# Mutating a minibinder against Arabidopsis PLR1

The target is chloroplastic pyridoxal reductase (PLR1) from Arabidopsis thaliana: CSNNTSNITTFKPLKLPLFWPWQKVKMGPLSVSPMGFGTWAWGNQLLWGYQTSMDDQLQQAFELALENGINLFDTADSYGTGRLNGQSERLLGKFIKESQGLKGKQNEVVVATKFAAYPWRLTSGQFVNACRASLDRLQIDQLGIGQLHWSTASYAPLQELVLWDGLVQMYEKGLVRAVGVSNYGPQQLVKIHDYLKTRGVPLCSAQVQFSLLSMGKEQLEIKSICDELGIRLISYSPLGLGMLTGKYSSSKLPTGPRSLLFRQILPGLEPLLLALSEIAKKRGKTMPQVAINWCICKGTVPIPGIKSVRHVEDNLGALGWKLTNDEQLQLEYAAKESPKSMIQNIFQTR

The starting minibinder has 93 residues: MKIRVEIRVESDDPEVLRYIALLIKWLVEEISKKYGVKVEVEIEERDGELRIRVEIEGDNPEALEKALEELLFRIMYLAWELGAEVEIRIERE

Structure prediction before any mutation:
Amino acid sequence: CSNNTSNITTFKPLKLPLFWPWQKVKMGPLSVSPMGFGTWAWGNQLLWGYQTSMDDQLQQAFELALENGINLFDTADSYGTGRLNGQSERLLGKFIKESQGLKGKQNEVVVATKFAAYPWRLTSGQFVNACRASLDRLQIDQLGIGQLHWSTASYAPLQELVLWDGLVQMYEKGLVRAVGVSNYGPQQLVKIHDYLKTRGVPLCSAQVQFSLLSMGKEQLEIKSICDELGIRLISYSPLGLGMLTGKYSSSKLPTGPRSLLFRQILPGLEPLLLALSEIAKKRGKTMPQVAINWCICKGTVPIPGIKSVRHVEDNLGALGWKLTNDEQLQLEYAAKESPKSMIQNIFQTR
Amino acid sequence: MKIRVEIRVESDDPEVLRYIALLIKWLVEEISKKYGVKVEVEIEERDGELRIRVEIEGDNPEALEKALEELLFRIMYLAWELGAEVEIRIERE
């Protein structure tokens, strides 16, 4: 005879968050997690080995990020190759829609996408239509951040003014909550900021390659301008395409096209990689966690890629702690003394 | 001294392929000027694919390797930004 009265209360331990709500960062009207995730590998078969069979794991990785307080996800209308054109946005939209944790709260995810500055986008209406196409692929009514993917100032300065007007229209029509740019150098960043300001549109973010491998004079100047003008810097490639992970060496290269770059650059990085390894060991962290934490300590919002559940688990360990000032200086000195660094994107302007 | 680079780029959008071809031609000329190397490029477009053959030649091995490094890096980021598939093969003589 079973006793059918239950008088035992089961208590679960409280789970501490990886970061507190006050550690979120302001990006115009938005409050974003101190780290986001990029989706550029979603739909890229040769460079990153994407296959549709990976979609379930990518969805699990997305959910893990959400469960741990990440709300910023960066994509682009150009991501996805061949017949998968636009696939990165479609996958992100699908994962947001299907998320049980977001049911009724999909607006709490900050979707950042980028609109390619293709030479055939010649009117502001065409640029606004690119935004509408992205919203359709994402299956959402409004973006968190709409970004001009690169400047055309070097070869088509009149086109660029048209694209800037397109950003203004996206903002005025309520298609985006905030406006940003990607791959803008110091001079062009000031110009767009001033242009948008006279039109009543705040420039809320700038996205560039920024890492311990990409912190030269020009990148530091961009950071300084962002600080002065109230623009939040988003750091792409915070791990140098994987060079800062400690996973590879001259005798253990990644598969695919990255192996060519690693063979050329990685041998010159030993002083920096040793400094990363030393600090990681001292702090009980991984080298990726130290490299990403450094970006956060510099006041940027890094967006490492989502490639697997394990990668997201490791990257989340970059949150909840800070490198000391001495540790930051040690890394920066080792980076400056290394004979190799990342080369900037072909699109980055002056 | 001579380095040969074969690059294959795939995209479903022929306008993207043509844009990539123009950017690579520009890039190669800038690399030639920057490093003082002789660069020859041949570009062939067929059925959603670009096949690009680059020969880099010069007397300074350091300059040749820096030119190769910049070419590789910029092509990979270009493919990343434009959603194009890329394969690269390198032969040194």

The binder's second helix supplies most of the interface. Its F73 and M76 lie against a hydrophobic patch around target L261, while its Y77 and E81 hydrogen-bond to target Q209/S237 and H149/N345, respectively. The first helix meets target loops carrying W120 and F347, and the fourth strand touches target L46 and L260.

Nothing here has been measured: all structures and effects on binding are computed predictions. Each mutant is built from and compared with the reference, the best design so far.

## The second helix and the site around target W40

L78F/W80L changes binder L78, which touches target I346 and F347, and binder W80, which rests on target W40 and L47. The mutant ranks lower. F78 keeps only I346, L80 meets target L46 and L47, and binder E69 loses its salt bridge to target K340. The helix may sit less well, though either mutation could be responsible.

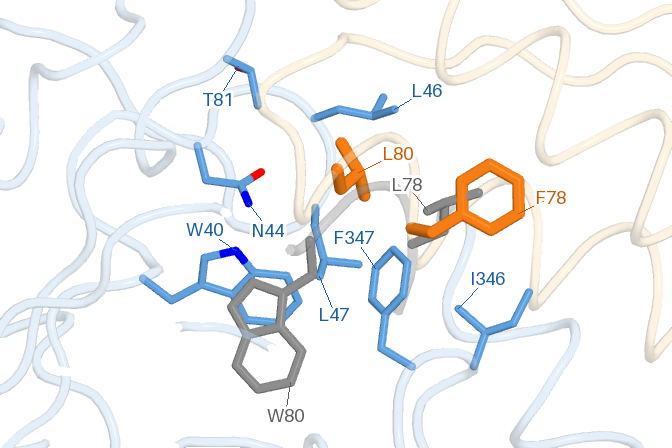
L78F/W80L, with old side chains in gray, new ones in orange, and target residues including W40, L47 and I346 in blue. The close-ups each come from a single predicted structure, whose polar contacts are dashed; the text counts only contacts that most of the models share.

E69M/W80L pairs the same leucine with a replacement for binder E69, which contacts target K340 and I343. Predicted binding is about unchanged. M69 trades its partners for target Q264 and I265, and L80 retains target W40 and L47. Neither the salt bridge nor the tryptophan appears essential.

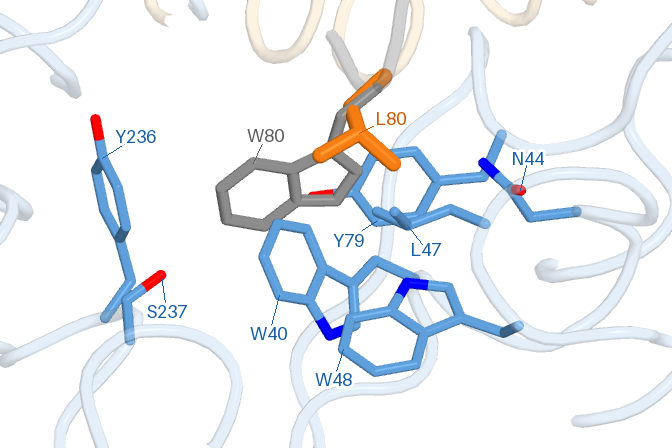
W80L beside target W40, L47 and W48.

W80R alone puts arginine in place of the ring lying on target W40 and L47. It is predicted to bind far more tightly and becomes the reference. R80 keeps W40 and reaches target Y236. A long, flexible side chain with a polar tip plausibly suits this partly aromatic, partly polar site better than a rigid ring.

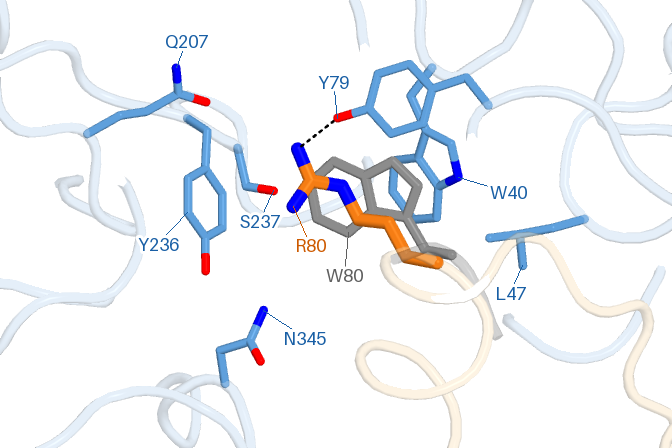
W80R among target W40, L47, Y79 and Y236.

R80L/E81Q replaces that arginine and binder E81, whose side chain now hydrogen-bonds to target H149, N183 and N345. The pair is expected to hurt. L80 lies against target L47 and W48, and Q81 loses the bonds to H149 and N183. Both mutations remove a charge, and either may contribute.

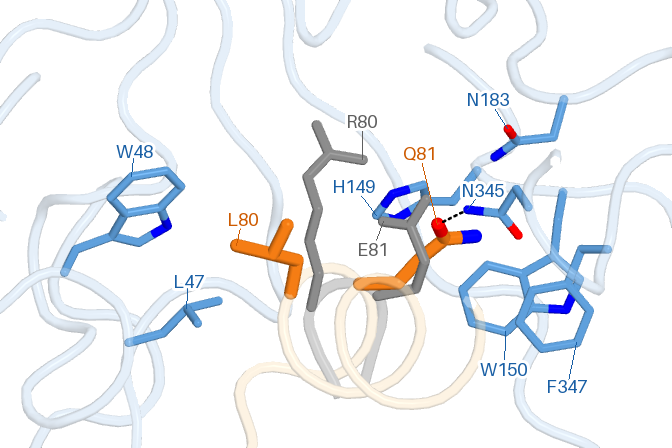
R80L/E81Q with target L47, W48, H149, N183 and N345.

K66L/R80L changes binder K66, which has no stable partner, along with the arginine on target W40 and Y236. This mutant ranks lower. L66 only grazes target K340, and L80 again settles on target L47 and W48. Losing the arginine is the likelier cause.

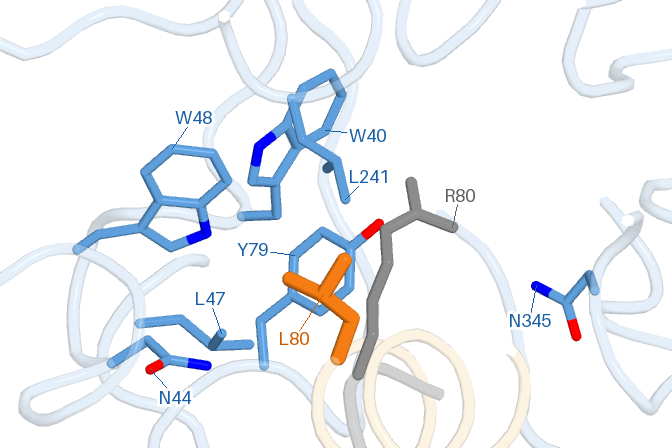
R80L near target W40, L47 and W48.

R80L/I88F combines the same swap with a larger side chain at binder I88, a strand residue touching target L260. The ranking hardly moves, and the reference stays. L80 contacts target W40, L47 and W48, while F88 spans target P257 and L260. The added packing may offset the missing arginine, but I88F is not tested alone.

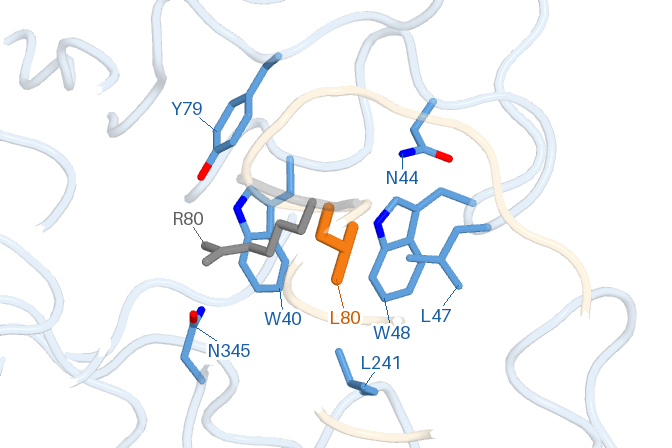
R80L with target W40, L47, W48 and Y79.

L78M/R80L instead couples the swap to a change at binder L78, which in this reference touches target I346. Weaker binding is predicted. M78 keeps I346, and L80 meets target W40, L47 and W48. Methionine apparently adds nothing to make up for the arginine.

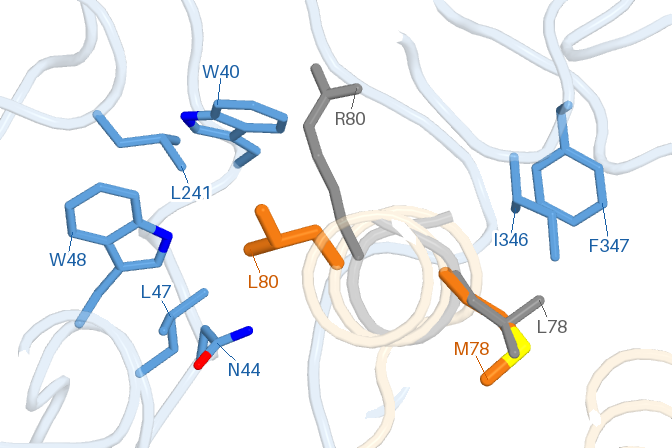
L78M/R80L beside target W40, L47, W48 and I346.

R80L/L82F alters the arginine and binder L82, which sits against target Y118 and W150. It ranks far lower. The binder cannot be placed reliably, so no contacts explain the result, although the larger ring may simply not fit.

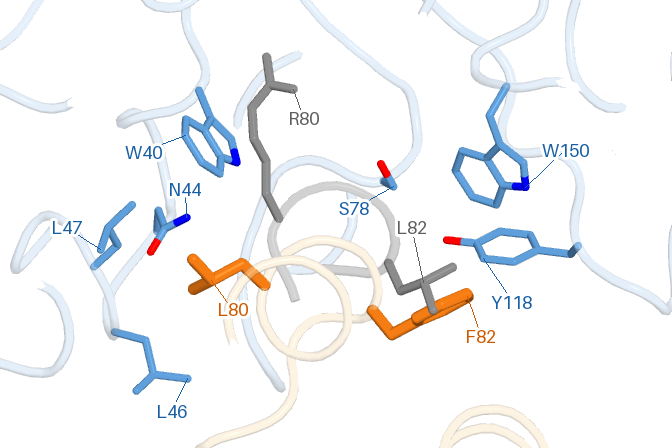
R80L/L82F with target W40, L47, Y118 and W150.

## Both helices and the fourth strand

W26R/M76L/E85D changes three regions of the binder. W26 touches target I346, M76 touches target L47, P257, R258 and L261, and E85 hydrogen-bonds to target T81 and the L46 backbone. The combination is expected to help, and it joins R80 in the reference. R26 brushes target Y155, L76 keeps P257 and L261, and the shorter D85 preserves the hydrogen bonds. These contacts neither explain the gain nor single out a mutation.

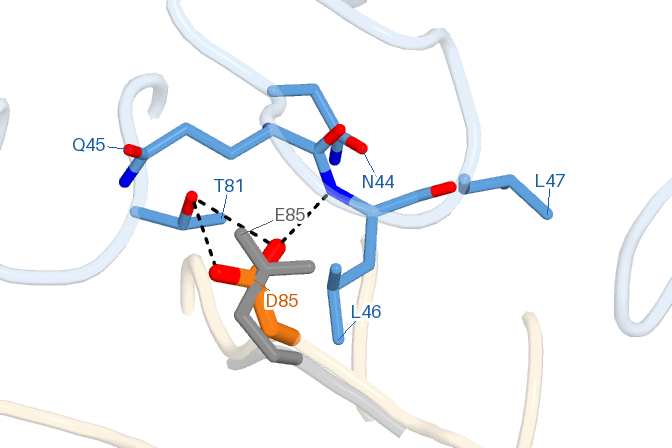
E85D beside target Q45, L46 and T81.

V9I/V16L/R80I alters binder V9, which makes no lasting target contact, V16, on target Y118 and W120, and R80, which now also hydrogen-bonds to target Y79 and lies near the positive target K114. The mutant is predicted to bind more weakly. I9 and L16 gain no partners, while I80 meets target W40, N44, L46, L47 and T81 as the binder shifts. Short, branched isoleucine probably cannot reproduce arginine's reach or polarity.

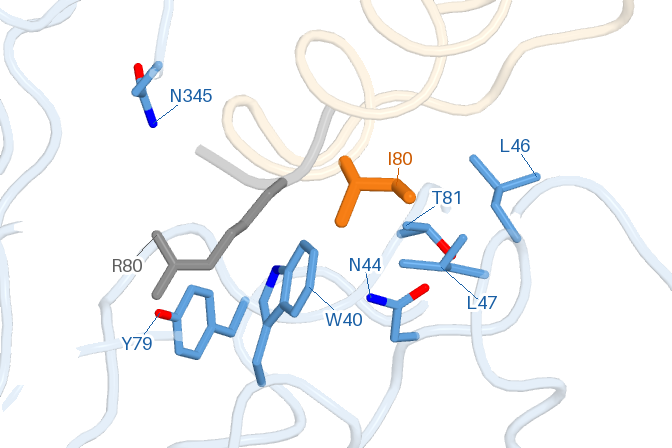
R80I among target W40, N44, L46, L47 and T81.

E15R/R26W/L78M changes binder E15, on target W120, R26, at the edge of target Y155, and L78, on target I346. It ranks level with the reference. R15 keeps W120, and both W26 and M78 touch I346, suggesting that these positions tolerate some variety.

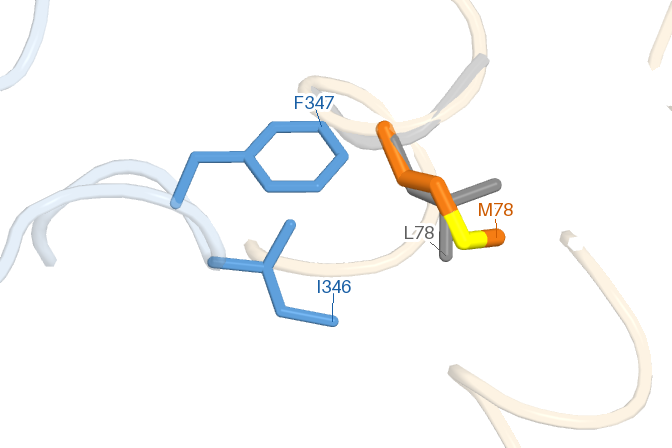
L78M next to target I346 and F347.

R80M/G83Y replaces the arginine and binder G83, a loop residue skimming target S78 and G80 through G82. Together they are expected to hurt. M80 touches target W40, L47 and L241, and Y83 hydrogen-bonds to the backbone of target W40 and W42, but binder V16 loses target Y118 and W120. The missing arginine, or crowding by the tyrosine, may outweigh the new bonds.

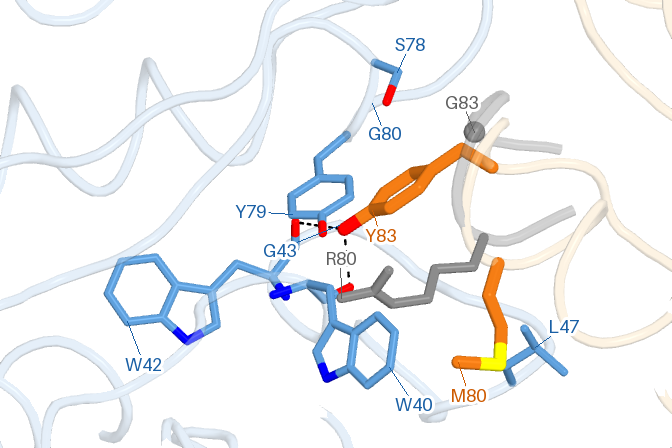
R80M/G83Y with target W40, W42, G43, L47 and Y79.

E15R/R26W changes just the binder residues facing target W120 and Y155. No clear change in binding is predicted. R15 stays on W120, and W26 returns to target I346. Since this pair fares similarly with or without L78M, that methionine looks roughly neutral.

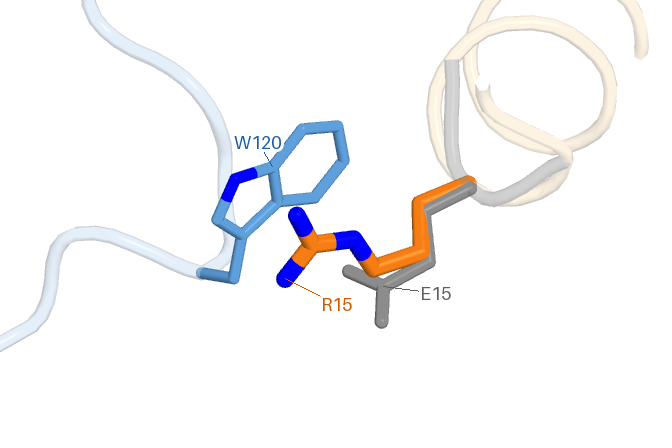
E15R beside target W120.

## The target loops carrying I343, W120 and Y155

E70M/R74K alters binder E70, on target I343, and binder R74, which touches target I346 and hydrogen-bonds to the backbone of target Q344 and N345. The mutant ranks about the same and is not kept. M70 scarcely reaches I343, while K74 retains Q344 and I346, so lysine may do enough of arginine's job.

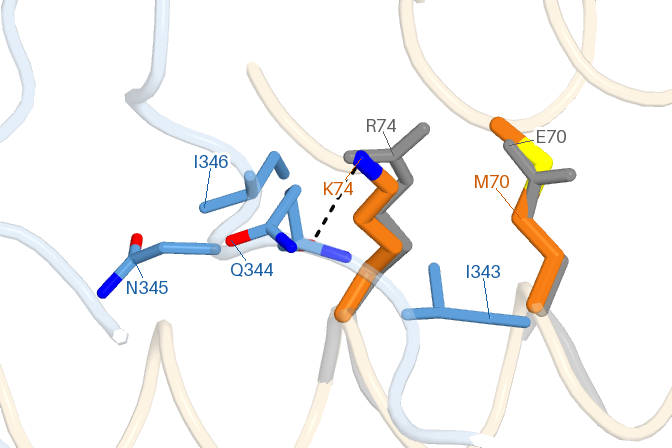
E70M/R74K along target I343, Q344, N345 and I346.

E15R/Y19F changes binder E15, on target W120, and binder Y19, which touches target P119 and hydrogen-bonds to target Y155. It ranks slightly higher and becomes the reference. R15 keeps W120, F19 nestles against target P119, Y155 and F347, and binder R26 gains a hydrogen bond to the target S154 backbone. Dropping the hydroxyl may let the ring settle among its aromatic neighbors, though neither mutation is isolated.

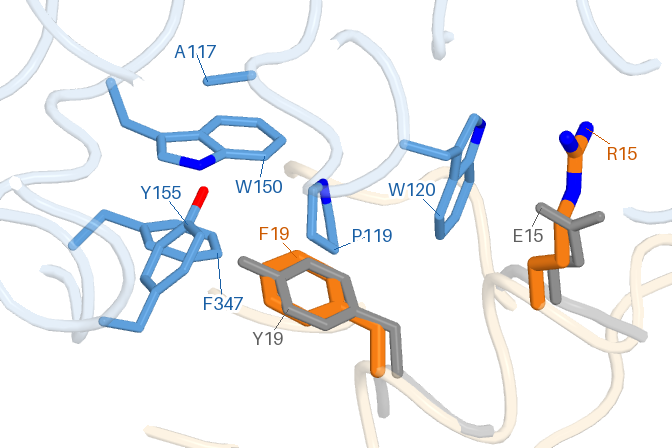
E15R/Y19F with target P119, W120, Y155 and F347.

## The whole interface

The best design carries E15R/Y19F/W26R/M76L/W80R/E85D and ranks far above the start, with a confidently predicted interface: MKIRVEIRVESDDPRVLRFIALLIKRLVEEISKKYGVKVEVEIEERDGELRIRVEIEGDNPEALEKALEELLFRILYLARELGADVEIRIERE

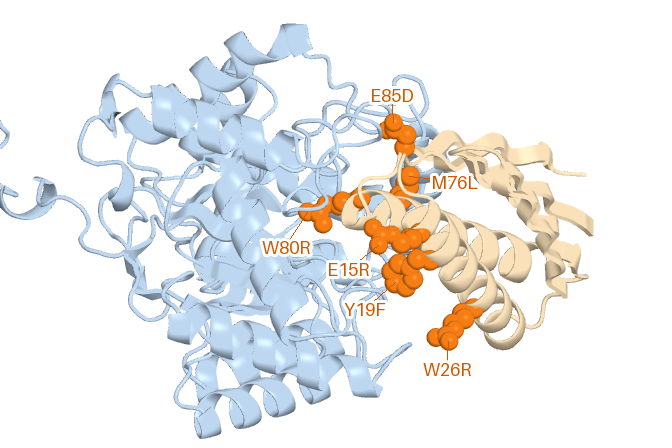
The final complex, with the target in pale blue, the binder in pale orange and side chains that differ from the start as orange spheres.

The predictions favor a second helix that combines hydrophobic packing with polar anchors. Binder F73, L76, L78 and L82 cover nonpolar surfaces around target L261, I346 and W150, while binder R74, Y77 and E81 supply hydrogen bonds. The clearest preference is arginine at binder position 80, beside target W40. Its contacts with target Y79 and Y236 can lapse without a lower ranking, so neither alone explains its value.

Around this core, the favored design places an aromatic ring at binder position 19, arginines at 15 and 26, and a short acid at 85, each supported only in combination. Binder positions 69, 70 and 74 appear tolerant. The predictions generally discourage a nonpolar side chain at 80 and, less certainly because these come in paired mutations, glutamine at 81 and bulky rings at 78, 82 or 83.